User: The target is the bacterial co-chaperonin GroES: MATATKSDSTTNLKLKPLADRVVCQRDEAEETTAGGIVLPDSAKEKVNRARVIAVGPGKRDDNGTVHPLSVRPGDHVLLNKYGGDEFEVDALKYTIVKESDILAVIEN
The starting minibinder is: SEEKRRAKEKLRELLEQLEEVIAIMEKQHAEGKADFANDIADLKEMAEQIKEIIADDDADVEDMKLMIGIAEIEIRRAREAAAQ

Folding the sequences together gives this model.
Amino acid sequence: MATATKSDSTTNLKLKPLADRVVCQRDEAEETTAGGIVLPDSAKEKVNRARVIAVGPGKRDDNGTVHPLSVRPGDHVLLNKYGGDEFEVDALKYTIVKESDILAVIEN
Amino acid sequence: SEEKRRAKEKLRELLEQLEEVIAIMEKQHAEGKADFANDIADLKEMAEQIKEIIADDDADVEDMKLMIGIAEIEIRRAREAAAQ
């Protein structure tokens, strides 16, 4: 049964990071994060809100079984401000982080 | 288009680099120097994904550009792991 939208069809090209890693775009100009939660000043130096763009297939255990990630494309998350591996596509910045470095999922 | 052709050429270059780092990890794993079983499995899956997008005449250029960025990061991280 074809239940996918056009965006789902293009994501079938498997443009995914490895394992438990997640591609995100950090929000640039937000004074509040975490869905409007006001952060203390020390946390503002350490965290950013980001959008999840793509997710890896999941972490392999010792038996080779892949355990899918809990985050999904379209989720909003809270990340450490520093860390991850950054790259650019057409002047848009992306960051790859481990799922374990995601501090919280903010929105459904 | 010319942009799509250049993106596929870049993906072929990255595929060669990926296969090289996989071979390095396989050697170190077989020699008992490191346990790369999961790393190798994950990298081989990425190699298959790259092959599929190269062969897909309808592949979206923006998807290919994103995959190039992802692959470059993942290959660099794999090389760093193999060098330890």
Where do they meet?

Expert: The binder's second and third helices cover GroES strands and loops. The site includes nonpolar L15, P17, L18, V23, F87 and I96, and charged K14, R21, R60, D85 and D90. All structures and outcomes here come from computation rather than measurement. Each variant is compared with the parent sequence, meaning the best design so far.

User: Is there any binding benefit from E to K at position 74?

Expert: None, it's predicted to be a major liability. On the binder's third helix, E74 forms a salt bridge with target R21, hydrogen-bonds to target L18's backbone and packs against both. The K variant has no reliable placement, plausibly because R21 repels its positive charge.

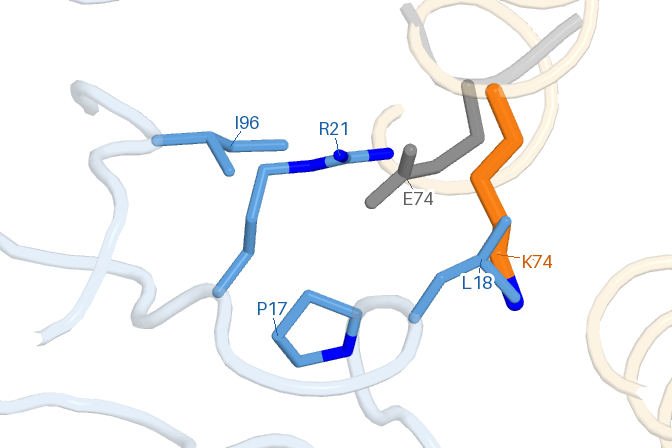
E to K at position 74, overlaid on the parent's pose, with the old side chain gray, the new one orange, and target P17, L18, R21 and I96 blue. In every panel, a dashed line is a polar contact in that particular model; a bond that most other predictions lack is treated as absent in the text.

User: Does E to D at position 74 leave the target bound more firmly?

Expert: No, much less firmly in the prediction. D keeps the salt bridge to target R21 and touches target L18, but loses the backbone hydrogen bond and the packing against R21. Charge alone seems insufficient when the side chain is a carbon shorter.

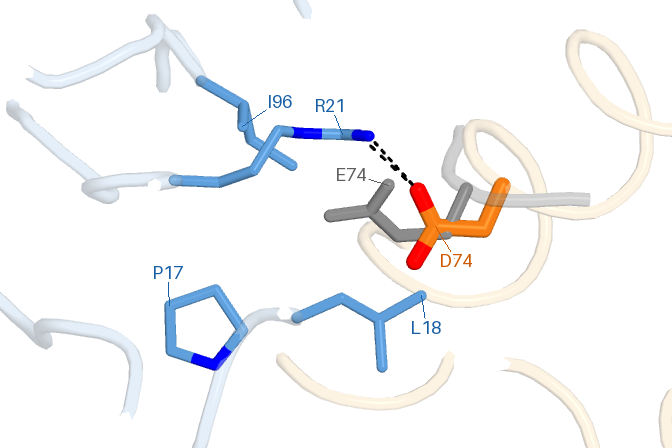
E to D at position 74, with target P17, L18, R21 and I96.

User: How does I to V at position 73 fare?

Expert: It's predicted to fare better, and joins the parent sequence. This third-helix residue rests against target D85, F87 and I96 either way, while binder I70 gains contact with target L15. The smaller side chain may let the helix settle closer.

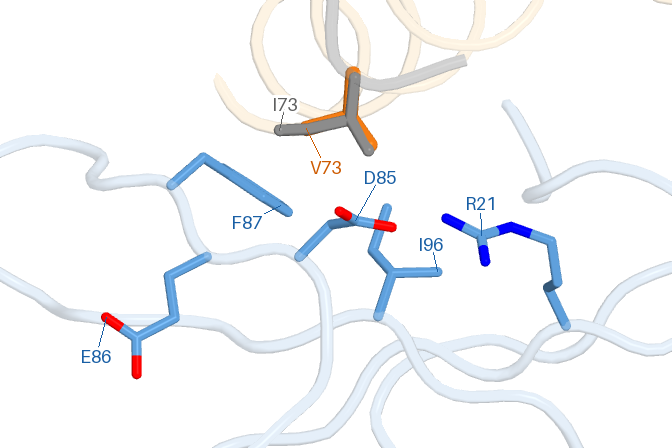
I to V at position 73, with target R21, D85, E86, F87 and I96.

User: Does I to V at position 70 improve complementarity?

Expert: No, modelled binding worsens sharply. One helical turn from position 73, binder I70 nestles among target L15, P17, V23, F87 and I96. V no longer reaches V23, and binder I50 loses target L15. Removing a carbon here probably leaves a nonpolar pocket underfilled.

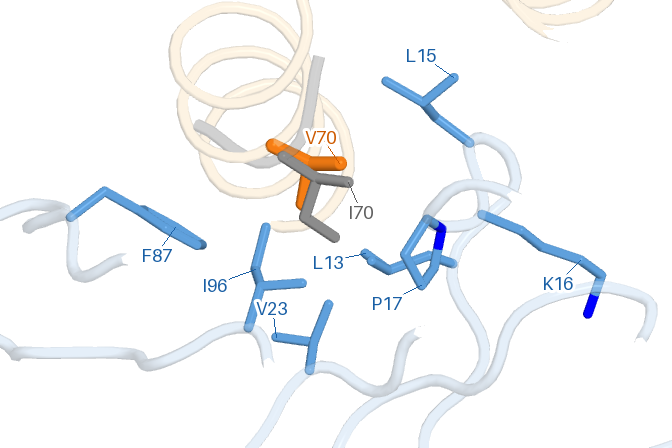
I to V at position 70, with target L15, P17, V23, F87 and I96 among the residues shown.

User: Is the variant with I to M at position 50 worse at binding?

Expert: No, they're predicted to be comparable, so the parent sequence stays. On the second helix, I50 touches target L15, whereas M makes no lasting contact with GroES. That particular contact appears dispensable.

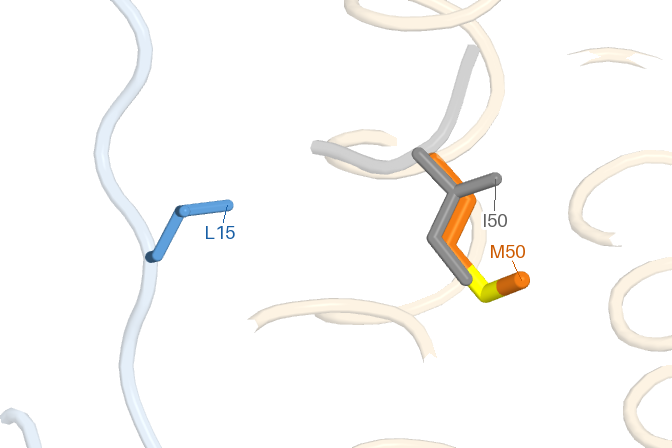
I to M at position 50, with target L15.

User: Any benefit from M to I at position 67?

Expert: None, it's a predicted liability. Both side chains meet target L15 from the third helix, but binder A41 loses target R60, and binder E74 stops packing against target R21. The stiffer, branched I may shift how the binder sits.

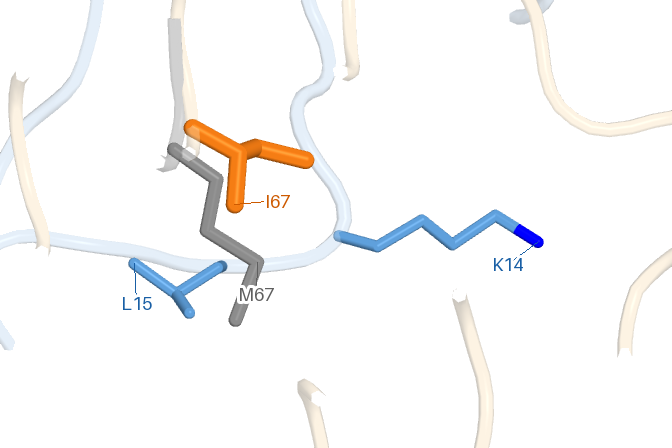
M to I at position 67, with target K14 and L15.

User: Is the target held more firmly with M to I at position 46?

Expert: No, the predicted hold is far weaker. From the second helix, M46 spans target L15 and L18, while I reaches only L18. Binder N38 and A41 also let go of target R60, suggesting that the shorter, branched side chain unsettles this helix's fit.

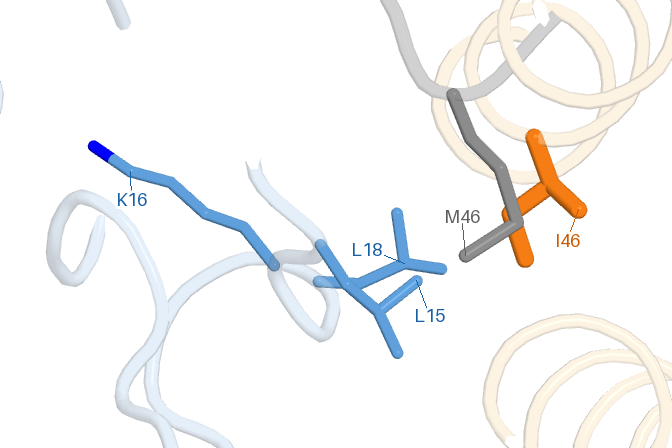
M to I at position 46, with target L15, K16 and L18.

User: How does K to H at position 65 compare with the parent sequence?

Expert: It's expected to fare worse. K65, on the third helix, lies against target V89 and forms a salt bridge with target D90. H only grazes them, probably because it is shorter and mostly uncharged. Binder M46 and I50 also lose target L15.

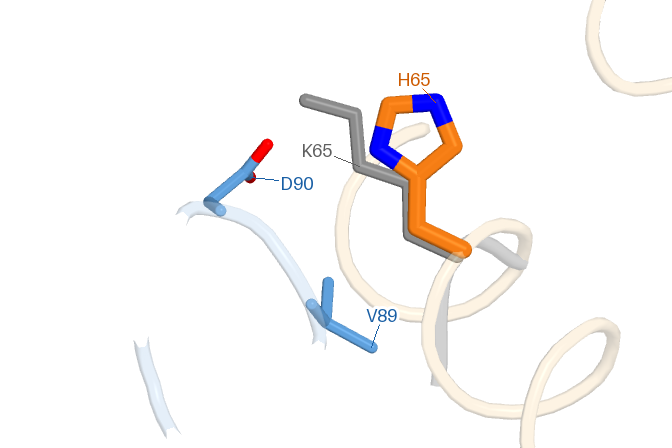
K to H at position 65, with target V89 and D90.

User: Does D to Q at position 42 improve the fit?

Expert: No, predicted binding worsens. D42, on the second helix, forms a salt bridge with target R60, whereas neutral Q just brushes target L18 and A19. Binder E45 loses its own bridge to R60, and binder N38 its hydrogen bond to that residue's backbone. The negative charge seems to anchor this whole cluster.

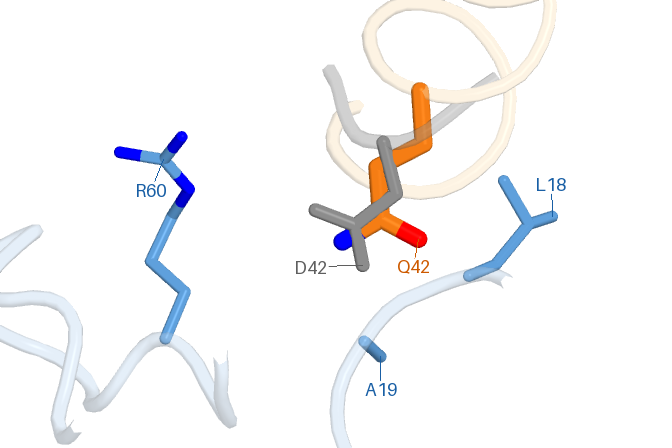
D to Q at position 42, with target L18, A19 and R60.

User: Does M to L at position 46 make a worse binder?

Expert: Yes, much worse in the prediction. Like I, L keeps target L18 but misses target L15. A new hydrogen bond from binder Q49 to target K16's backbone doesn't compensate. Since both replacements are nonpolar, M's length and flexibility are probably what suit this spot.

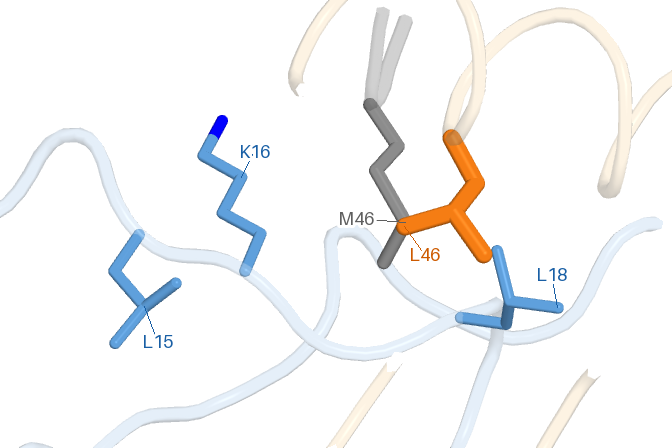
M to L at position 46, with target L15, K16 and L18.

User: Is there a benefit from A to I at position 59?

Expert: Yes, a predicted benefit, and the swap is carried forward. In the loop between the second and third helices, A59 has no consistent target contact, but I reaches target K14, whose long carbon chain offers a nonpolar surface. Binder A71 also gains target L15, and binder E62 no longer sits near the like-charged target D90. Any of these could contribute.

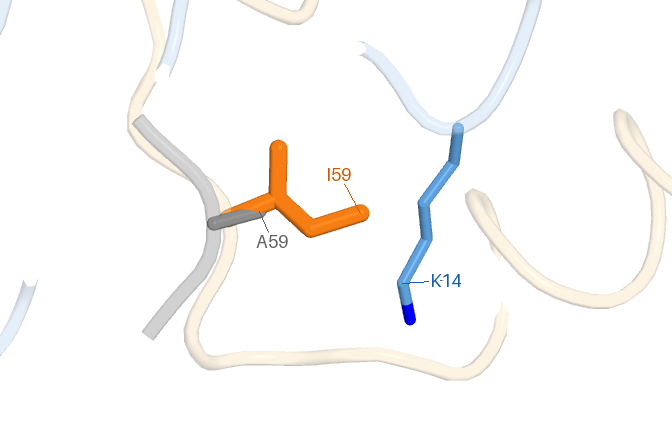
A to I at position 59, with target K14.

User: Does E to R at position 74 give a firmer hold?

Expert: No, a far weaker one is predicted, and the binder's placement is uncertain. As with K, a positive side chain replaces the acid that pairs with target R21 and hydrogen-bonds to target L18's backbone, so repulsion is a likely cause.

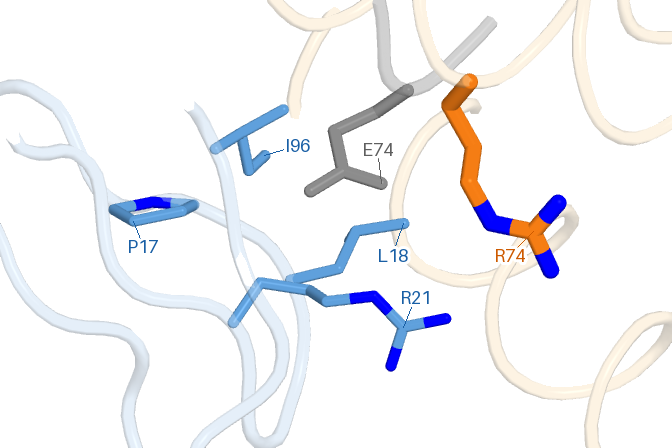
E to R at position 74, with target P17, L18, R21 and I96.

User: How does E to D at position 74 fare now that the parent sequence has V73 and I59?

Expert: It's predicted to fare worse, though less severely than before. This time D keeps both the hydrogen bond to target L18 and the salt bridge to target R21, yet again loses the packing against R21. E's extra carbon may provide that snug contact.

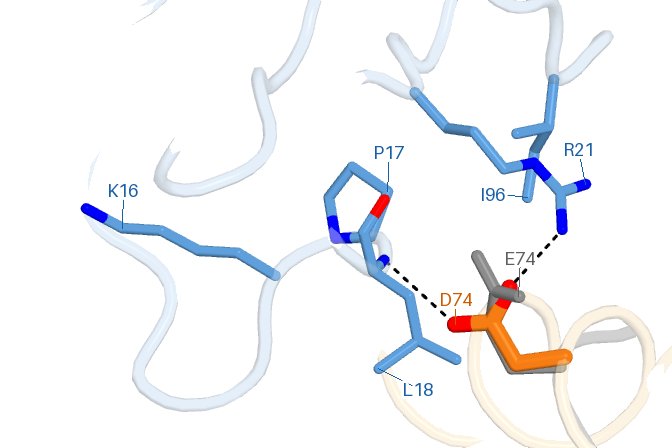
E to D at position 74, with target K16, P17, L18, R21 and I96.

User: Is complementarity improved by I to M at position 70?

Expert: No, computed binding is much worse. M retains target L15, P17, V23 and F87 and adds I96, so its own contacts don't explain the drop. Elsewhere, binder M46 and I50 lose target L15, and binder I53 loses target K14. Taken with the V variant, this suggests the pocket needs I's particular size and shape.

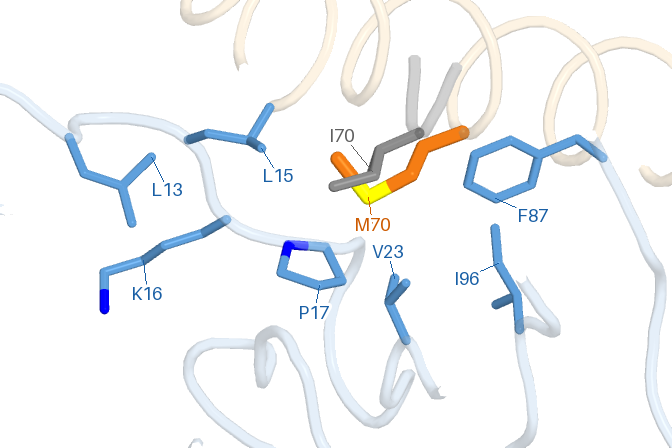
I to M at position 70, with target L15, P17, V23, F87 and I96 among the residues shown.

User: Is binding worse with D to P at position 63?

Expert: Yes, far worse by prediction. Early in the third helix, D63 rests against target L13, while P only skims target L15. Binder M46, I50 and I53 all lose L15, although binder L66 gains it. P's rigid ring may distort the helix or its approach to GroES.

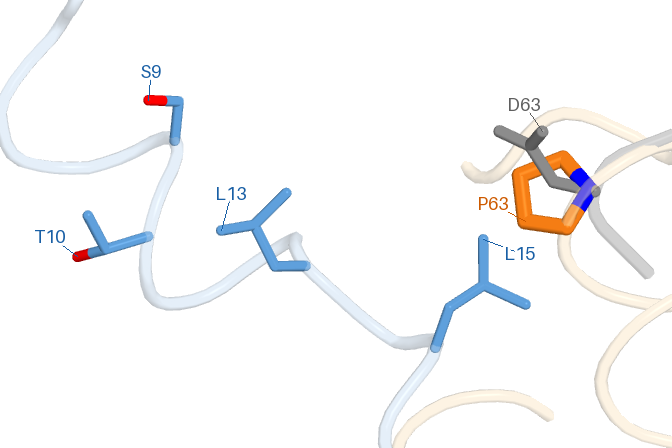
D to P at position 63, with target S9, T10, L13 and L15.

User: Any benefit from Q to L at position 49?

Expert: Yes, a predicted one, and the parent sequence takes it on. On the second helix, Q49 hardly contacts target K14, L15 and K16, whereas L sits against both lysines, probably along their nonpolar stems. Binder N38 gains a hydrogen bond to target D61's backbone, and binder M46 trades target L15 for P17. Binder I50 and I53 lose L15 too, while binder D63 gains it, so losing individual L15 contacts isn't always costly.

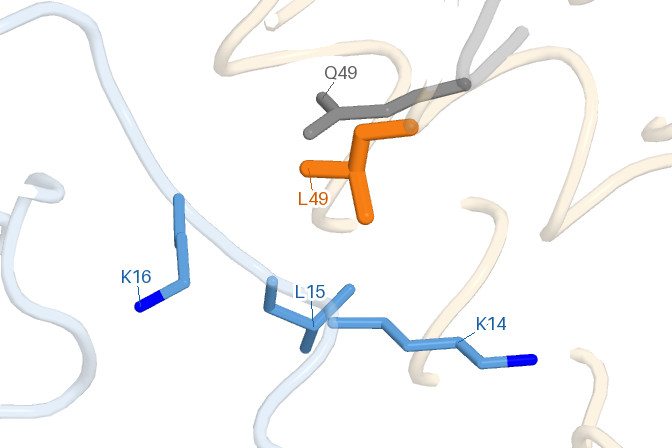
Q to L at position 49, with target K14, L15 and K16.

User: With L49 in place, does E to R at position 74 bind the target more firmly?

Expert: No, it's expected to bind much less firmly, again without a trustworthy pose. In the parent sequence, E74 still engages target R21 and L18, and reversing its charge presumably causes the same conflict.

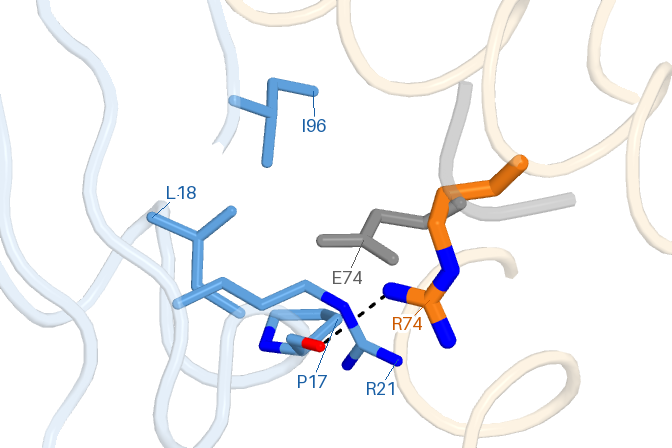
E to R at position 74, with target P17, L18, R21 and I96.

User: Which design comes out best overall?

Expert: The one combining I to V at position 73, A to I at position 59 and Q to L at position 49. Its predicted binding is far better than the start's, with a confidently modelled interface. In that model, I59 no longer makes steady target contact, while nearby binder D56 forms a salt bridge with target K14.

Its sequence is: SEEKRRAKEKLRELLEQLEEVIAIMEKQHAEGKADFANDIADLKEMAELIKEIIADDDIDVEDMKLMIGIAEVEIRRAREAAAQ

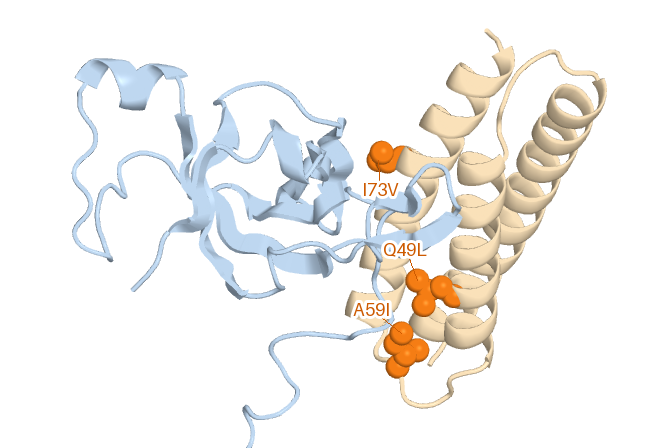
The whole final complex, with GroES pale blue, the binder pale orange and the side chains that differ from the start as orange spheres.

User: What does this target want from a binder?

Expert: The predictions favor closely fitted nonpolar side chains bordered by matched charges. That means binder I70 against target P17, V23 and F87, the smaller V73 beside it, and flexible M46 and M67 at target L18 and L15 respectively. They also favor nonpolar residues at binder positions 49 and 59, near target K14, while position 50 tolerates I or M.

Among the charges, they favor binder E74 facing target R21 and the L18 backbone, binder D42 facing target R60, and binder K65 facing target D90.

They argue against a positive or shorter side chain at binder position 74, weakening the charge pairs at 42 or 65, and P at 63. Even conservative nonpolar swaps at 46, 67 and 70 are disfavored, which suggests that shape matters there as well as hydrophobicity.